# Mutating a nanobody against thioredoxin

Target, thioredoxin: MSVQSIKEDAFEEEVINSSIPVLIDFWAEWCGPCKEIAPILEEISNEMENKIKIIKINIDENPNIPNQYSVQSIPTLIIFKKGQPIATKVGNAIKSELLTWIETSI

Starting nanobody, numbered sequentially: QVQLVESGGGLVQPGGSLRLSCAASGFSFETYLDYLVGWFRQAPGQGLEAVAAIELRSGTIYYADSVKGRFTISRDNSKNTLYLQMNSLRAEDTAVYYCAAIRLTDGIHYLDDTYWGQGTLVTVSS

Predicted starting complex, target first:
Amino acid sequence: MSVQSIKEDAFEEEVINSSIPVLIDFWAEWCGPCKEIAPILEEISNEMENKIKIIKINIDENPNIPNQYSVQSIPTLIIFKKGQPIATKVGNAIKSELLTWIETSI
Amino acid sequence: QVQLVESGGGLVQPGGSLRLSCAASGFSFETYLDYLVGWFRQAPGQGLEAVAAIELRSGTIYYADSVKGRFTISRDNSKNTLYLQMNSLRAEDTAVYYCAAIRLTDGIHYLDDTYWGQGTLVTVSS
Repeated sequence: MSVQSIKEDAFEEEVINSSIPVLIDFWAEWCGPCKEIAPILEEISNEMENKIKIIKINIDENPNIPNQYSVQSIPTLIIFKKGQPIATKVGNAIKSELLTWIETSI
Repeated sequence: QVQLVESGGGLVQPGGSLRLSCAASGFSFETYLDYLVGWFRQAPGQGLEAVAAIELRSGTIYYADSVKGRFTISRDNSKNTLYLQMNSLRAEDTAVYYCAAIRLTDGIHYLDDTYWGQGTLVTVSS
């Protein structure tokens, strides 16, 4: 499943009301490290399709959700479970680090 | 005390050209390599849009799709100045253009460690 970009008006349905954990990728078009992590997240989304939903939120287009959850740097990944943020990871990472972090968080 | 000062804005007809300059002080493009420097713009009634940027260490350049092929970002490290050459200007390019420096260290952009200029107005009017 490809990583879907969502807007703030879809946040409640796609994240808060999700029946499985949701990993949110906060990014921007000008952010080089964000673009390096994006293909890794696509791979993980395919491999973990029924265990976690992965979405992305562009912080320039959608400033309110990042502010609400105190996103002060990018890339930032936040895992939500049952509508609550349960884990945060900041910065670039390799796939094995991301997989371990996801598996130990959910 | 870091300052970024934009200049070169003005009124121009569609199809025309302008060159924006951003003079930096208290901040050196030769030594502060852990920054992305760039141009952002805000049109009336709209949010902020990233136009073009350069990572100082890597030289990697970003352009918004709306300006690719028309705008060229460049820098002169000896003059500590960032430039935006804007060609084939259109009415939708009308905006206040801001120069900014955003910290980039160890694969992280720190949004709360950002310097902004005061902006320069570009008006493209037919």

All structures and binding effects described here are computed, and none is measured.

## 1. I108->P

In the nanobody's CDR3, I108 lies against target V90 and G91. With proline there, the mutant is predicted to bind far worse than the starting design, which remains the template. No reliable pose emerges. Proline restricts the backbone and may distort the loop just before binder H109, which hydrogen-bonds to the target.

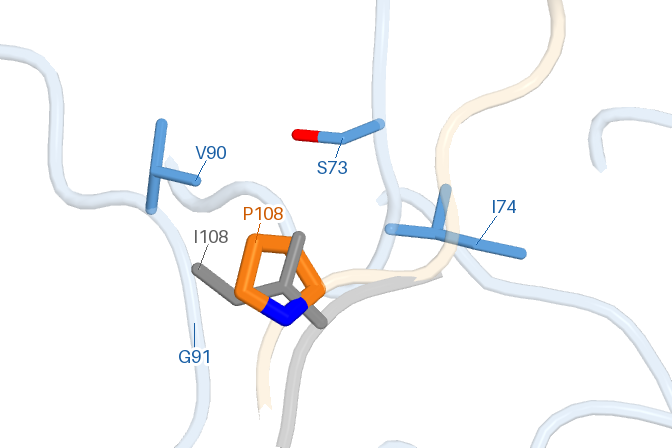
I108->P near target I74, V90 and G91, with the old side chain in gray, the new one in orange and target residues in blue. Dashes in these pictures mark polar contacts in a single prediction; the text counts only contacts that most of the models share.

## 2. D112->Y

D112, also in CDR3, only grazes target Q72. The tyrosine mutant underperforms in silico and is dropped. Its placement on the target is uncertain, though a bulky ring may suit this edge of the interface less than a small acid does.

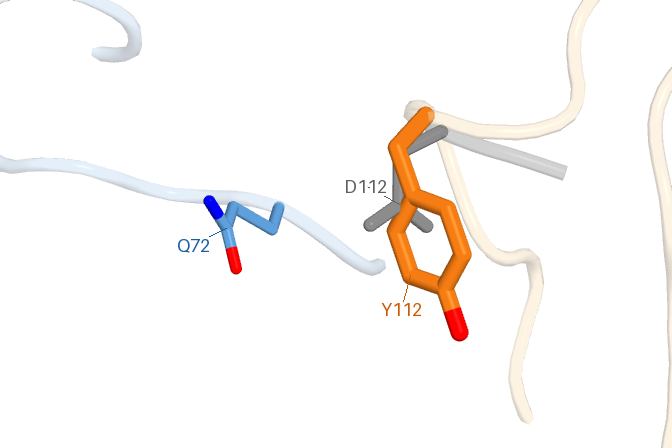
D112->Y beside target Q72.

## 3. E55->Y, I108->N and L111->Y

E55 in CDR2 brushes target G32 and P33, and I108 contacts V90 and G91. L111 in CDR3 nestles among target W30, I59, Q72, S73 and I74, with a backbone hydrogen bond to Q72. Predicted binding is far worse, so the template stays. There is no dependable pose. Tyrosine may crowd the space that L111 fills, but any of the three mutations could be responsible.

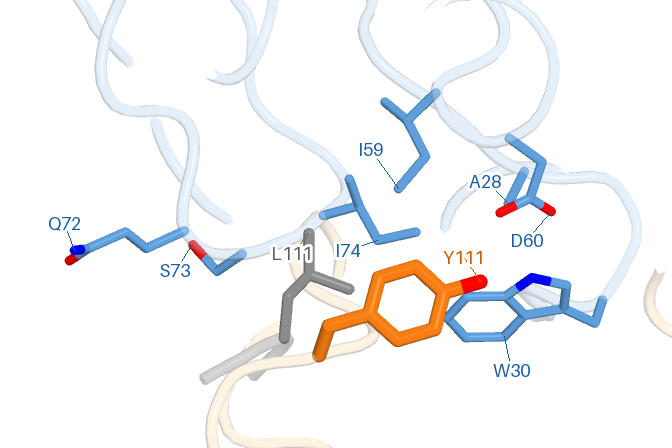
L111->Y laid onto the template's pose, among target W30, I59, Q72, S73 and I74.

## 4. I102->L

I102 in CDR3 is one of several binder residues surrounding target W30. The mutant performs about the same in silico and is not adopted. Leucine keeps the W30 contact, probably because it offers the indole ring a similar amount of nonpolar surface.

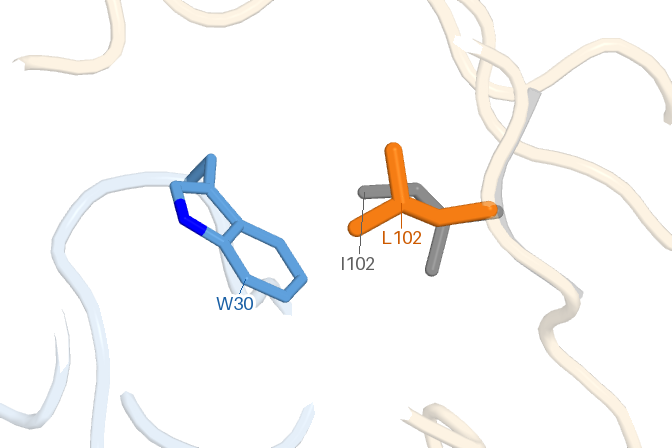
I102->L next to target W30.

## 5. D112->E

The binder's D112, in marginal contact with target Q72, is lengthened by one methylene. This mutant is predicted to bind better and becomes the template. E112 still only skims Q72, so the contacts do not explain the gain. Extra reach with the same charge may help.

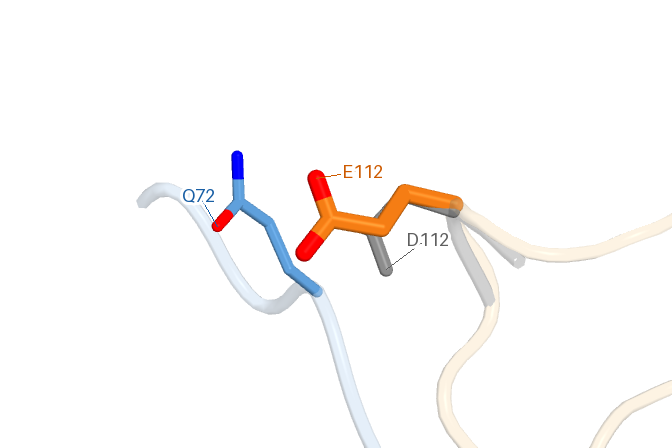
D112->E beside target Q72.

## 6. I108->T

Threonine replaces the isoleucine resting on target V90 and G91. The mutant underperforms by a wide margin in silico, leaving the template unchanged. It cannot be placed with confidence. With the loop's present neighbours, a smaller, more polar side chain may give up useful packing.

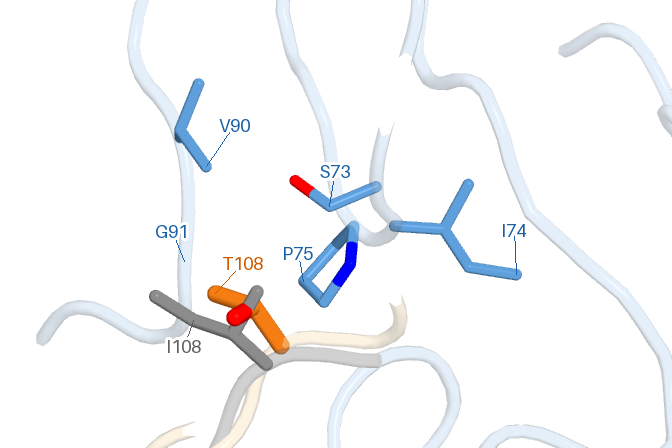
I108->T with target I74, P75, V90 and G91.

## 7. S58->D

S58 in CDR2 has no consistent contact with the target. The aspartate mutant is predicted to bind far worse and is discarded. No trustworthy pose results, and the contacts offer no explanation. The added charge might disturb CDR2 itself.

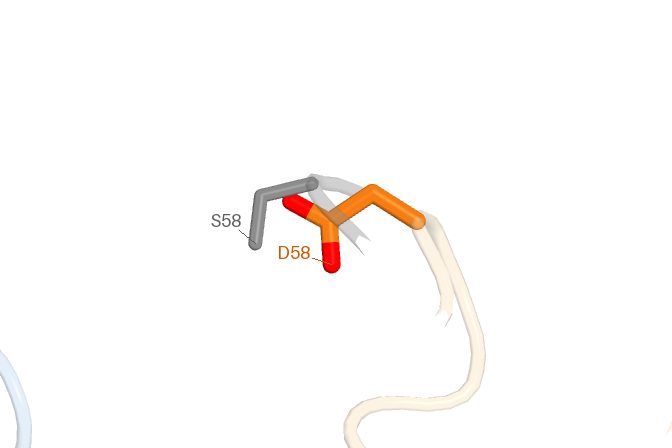
S58->D, with no target residue close enough to draw.

## 8. L36->D

L36 in CDR1 leans on target W30. In silico, the mutant falls far below the template, which is kept. D36 hardly reaches W30. The likely cost is twofold: hydrophobic packing is lost, and a carboxylate that prefers water sits beside a largely nonpolar ring.

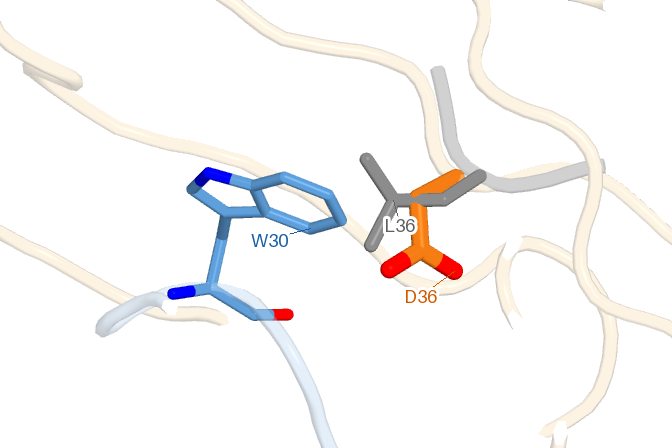
L36->D next to target W30.

## 9. G107->I

G107 in CDR3 lightly touches target P33, I74, P75, G91 and N92. With isoleucine, predicted binding is much worse, and glycine stays. The mutant has no well-defined pose. There may be no room for a branched side chain, or the loop may need backbone angles that favor glycine.

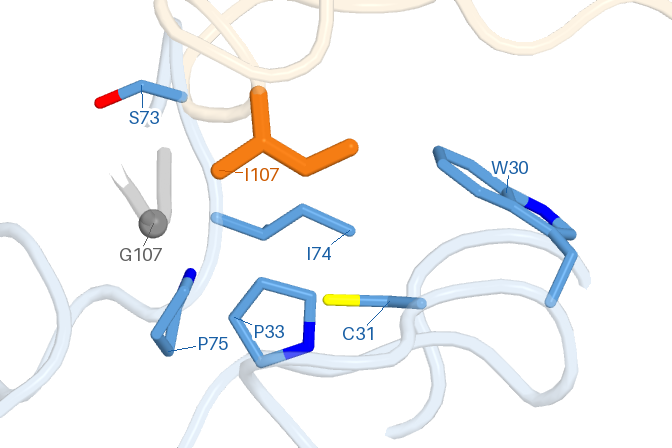
G107->I overlaid on the template's pose, near target P33, I74 and P75.

## 10. I102->W

The binder's I102, in contact with target W30, becomes a tryptophan. The mutant strongly underperforms in silico and is set aside. W102 still meets W30, but binder L36 loses its packing against W30, and binder Y62 its packing against target E29. The large ring seems to make its own contact at its neighbours' expense.

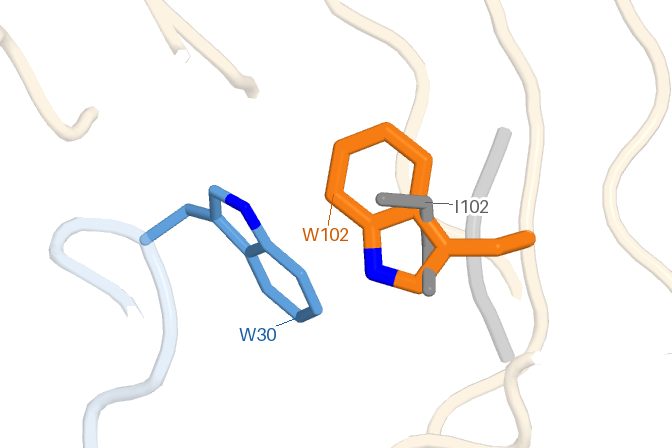
I102->W next to target W30.

## 11. I102->L

Leucine again replaces the isoleucine against target W30, now in the template carrying E112. This time the mutant is predicted to bind far worse, so I102 is retained. No reliable pose is available to explain the difference from mutant 4. The effect may depend on the rest of CDR3, or may partly reflect variability in the prediction.

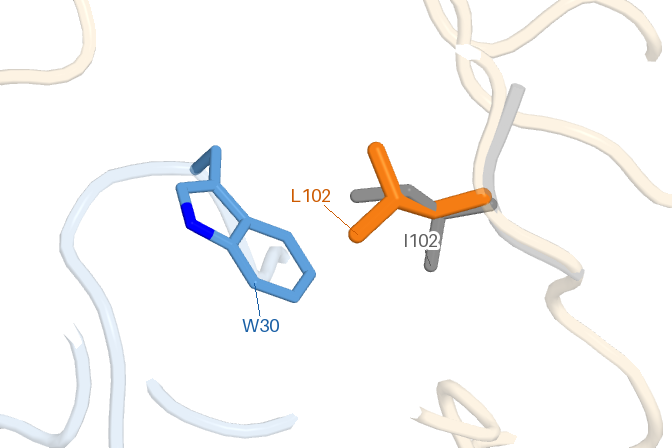
I102->L with target W30.

## 12. Y62->H, I102->F and H109->K

Y62 in CDR2 contacts target E29 and W30, and I102 also touches W30. H109 in CDR3 lies against target W30 and C31 and shares a backbone hydrogen bond with I74. The triple mutant underperforms heavily in silico and is not kept. Its pose is unresolved. Changing three neighbours of W30, one to a charged residue, plausibly spoils the fit around the ring, though no single mutation can be blamed.

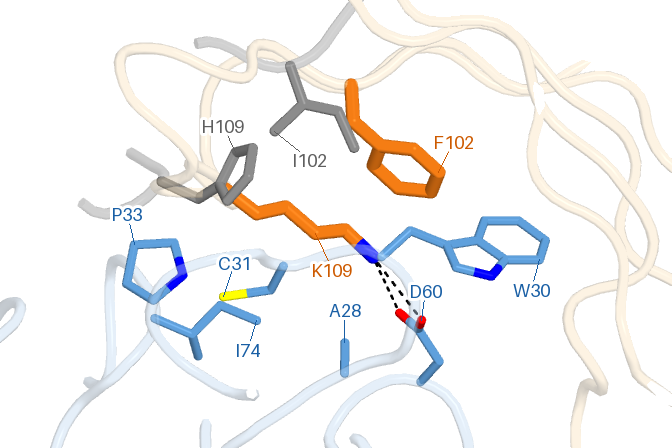
H109->K and I102->F near target W30, C31 and I74.

## 13. I108->F

Phenylalanine takes the place of I108, which sits on target V90 and G91. Binding is predicted to be far worse, and the template stands. No confident placement is found. Hydrophobicity alone appears insufficient here, and the ring may be the wrong shape for the space.

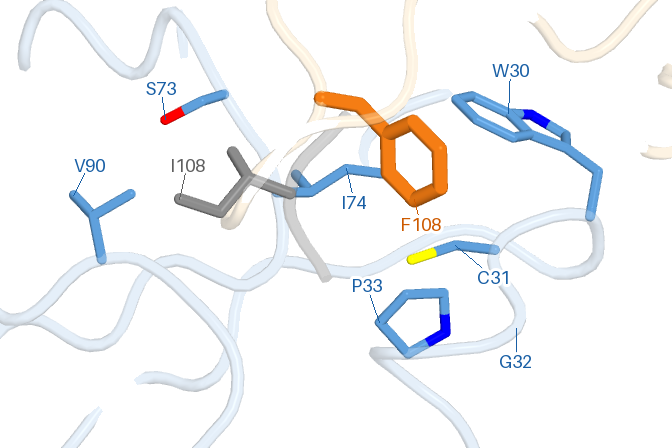
I108->F laid onto the template's pose, near target P33, S73, I74 and V90.

## 14. H109->Y

The binder's H109 touches target W30 and C31 while its backbone pairs with that of I74. The tyrosine mutant outperforms the template in silico and replaces it, carrying E112 along. Y109 keeps all of these contacts, although binder L104 loses its packing against target P33. A side chain with more nonpolar surface than histidine may better suit W30 and C31.

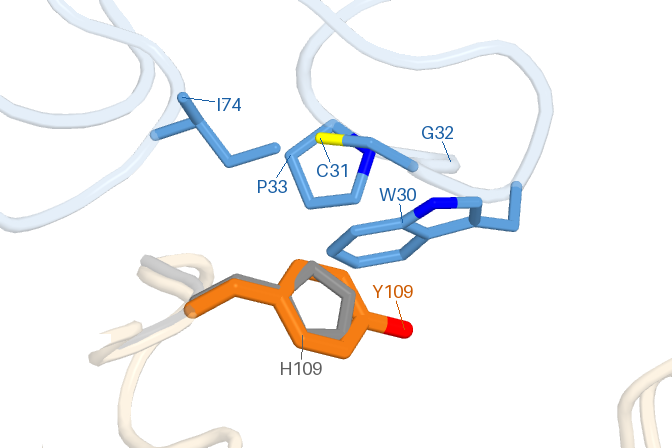
H109->Y with target W30, C31, P33 and I74.

## 15. L36->W, I102->M and L111->N

All three original residues touch target W30. L111 also contacts I59, Q72, S73 and I74 and hydrogen-bonds to the Q72 backbone. The mutant is predicted to bind far worse and goes no further. It lacks a dependable pose. Crowding at 36, flexibility at 102 and a polar amide at 111 are all possible causes that this mutant cannot separate.

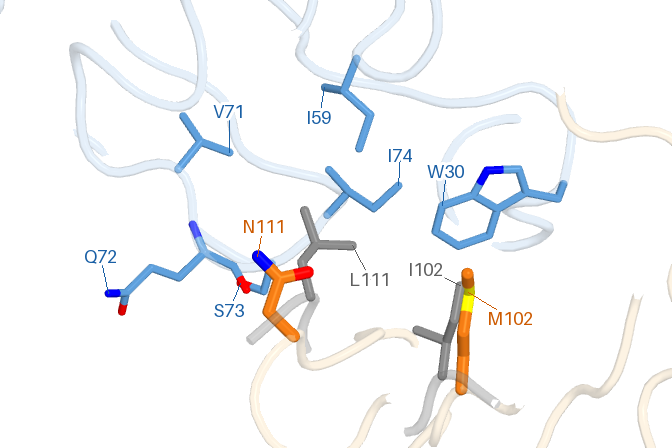
L111->N and I102->M among target W30, I59, Q72 and I74.

## 16. Y110->G

Y110 in CDR3 makes only glancing contact with target Q72 and S73. Without its side chain the nanobody underperforms in silico, so tyrosine stays. G110 has the same faint contacts, which leaves the loss unexplained. Glycine may loosen the backbone between binder residues 109 and 111, both hydrogen-bonded to the target.

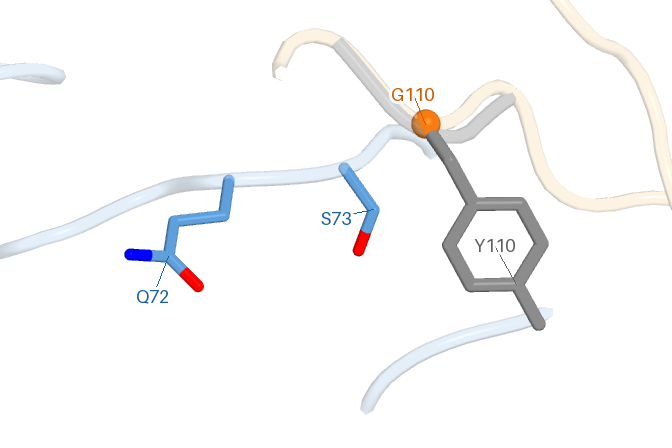
Y110->G beside target Q72 and S73.

## 17. R57->K, I108->T and Y109->I

R57 in CDR2 has no lasting target contact, and I108 rests on target V90 and G91. Y109 meets target W30 and C31 and bonds to the I74 backbone. The combination is predicted to bind better and becomes the template.

K57 likewise makes no steady contact, and T108 keeps G91 but loses V90. I109 retains the contacts of tyrosine and adds packing against I74. Elsewhere, binder L104 regains target P33, and binder G107 forms a backbone hydrogen bond with target N92. Since I108->T alone is very unfavorable in mutant 6, its effect probably depends on its neighbours. I109 may let the loop settle differently, but no mutation can be credited individually.

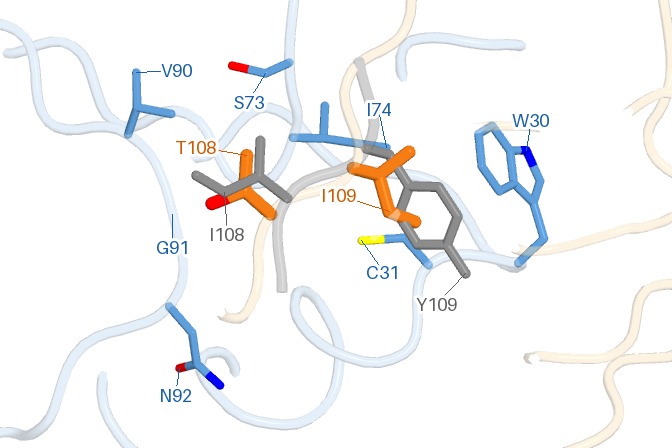
Y109->I and I108->T with target W30, C31, I74, G91 and N92.

## The best design

Mutant 17 is the best overall and is predicted to bind far better than the start, with a confidently modelled interface. It carries R57->K, I108->T, H109->I and D112->E.

Final sequence: QVQLVESGGGLVQPGGSLRLSCAASGFSFETYLDYLVGWFRQAPGQGLEAVAAIELKSGTIYYADSVKGRFTISRDNSKNTLYLQMNSLRAEDTAVYYCAAIRLTDGTIYLEDTYWGQGTLVTVSS

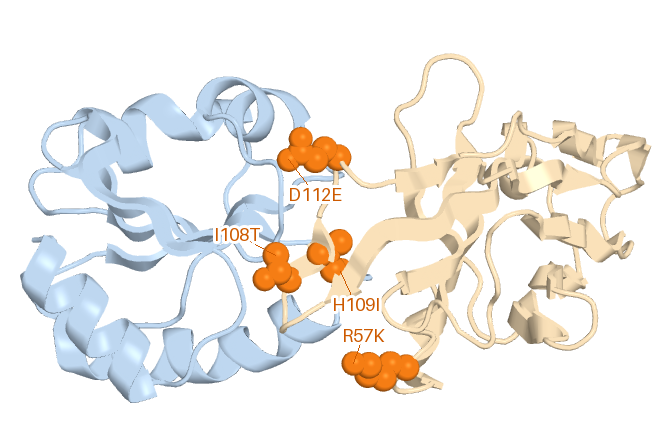
The final complex, with the target in pale blue, the binder in pale orange and side chains that differ from the start as orange spheres.

## What thioredoxin wants from a binder

The predictions favor a largely nonpolar enclosure for target W30, built from binder L36, Y62, I102, I109 and L111 with framework F40 and A50. Medium aliphatic side chains suit 36, 102 and 111, with isoleucine the safest at 102. At 109, tyrosine is favored over histidine, and isoleucine works alongside K57 and T108.

They also favor a CDR3 that pairs backbone to backbone with the target: binder G107 with N92, I109 with I74, and L111 with Q72. Around this core, binder L104 covers target P33 and E55 hydrogen-bonds to the G32 backbone. Glutamate, the best residue tried at 112, lies against target Q72.

The predictions disfavor an acid at 36 or 58, tryptophan at 102, a bulky replacement for G107, glycine at 110 and tyrosine at 112. Position 108 accepts none of the single mutations tried, and takes threonine only in combination. Even positions with little or no target contact, such as 58, 107 and 110, call for care.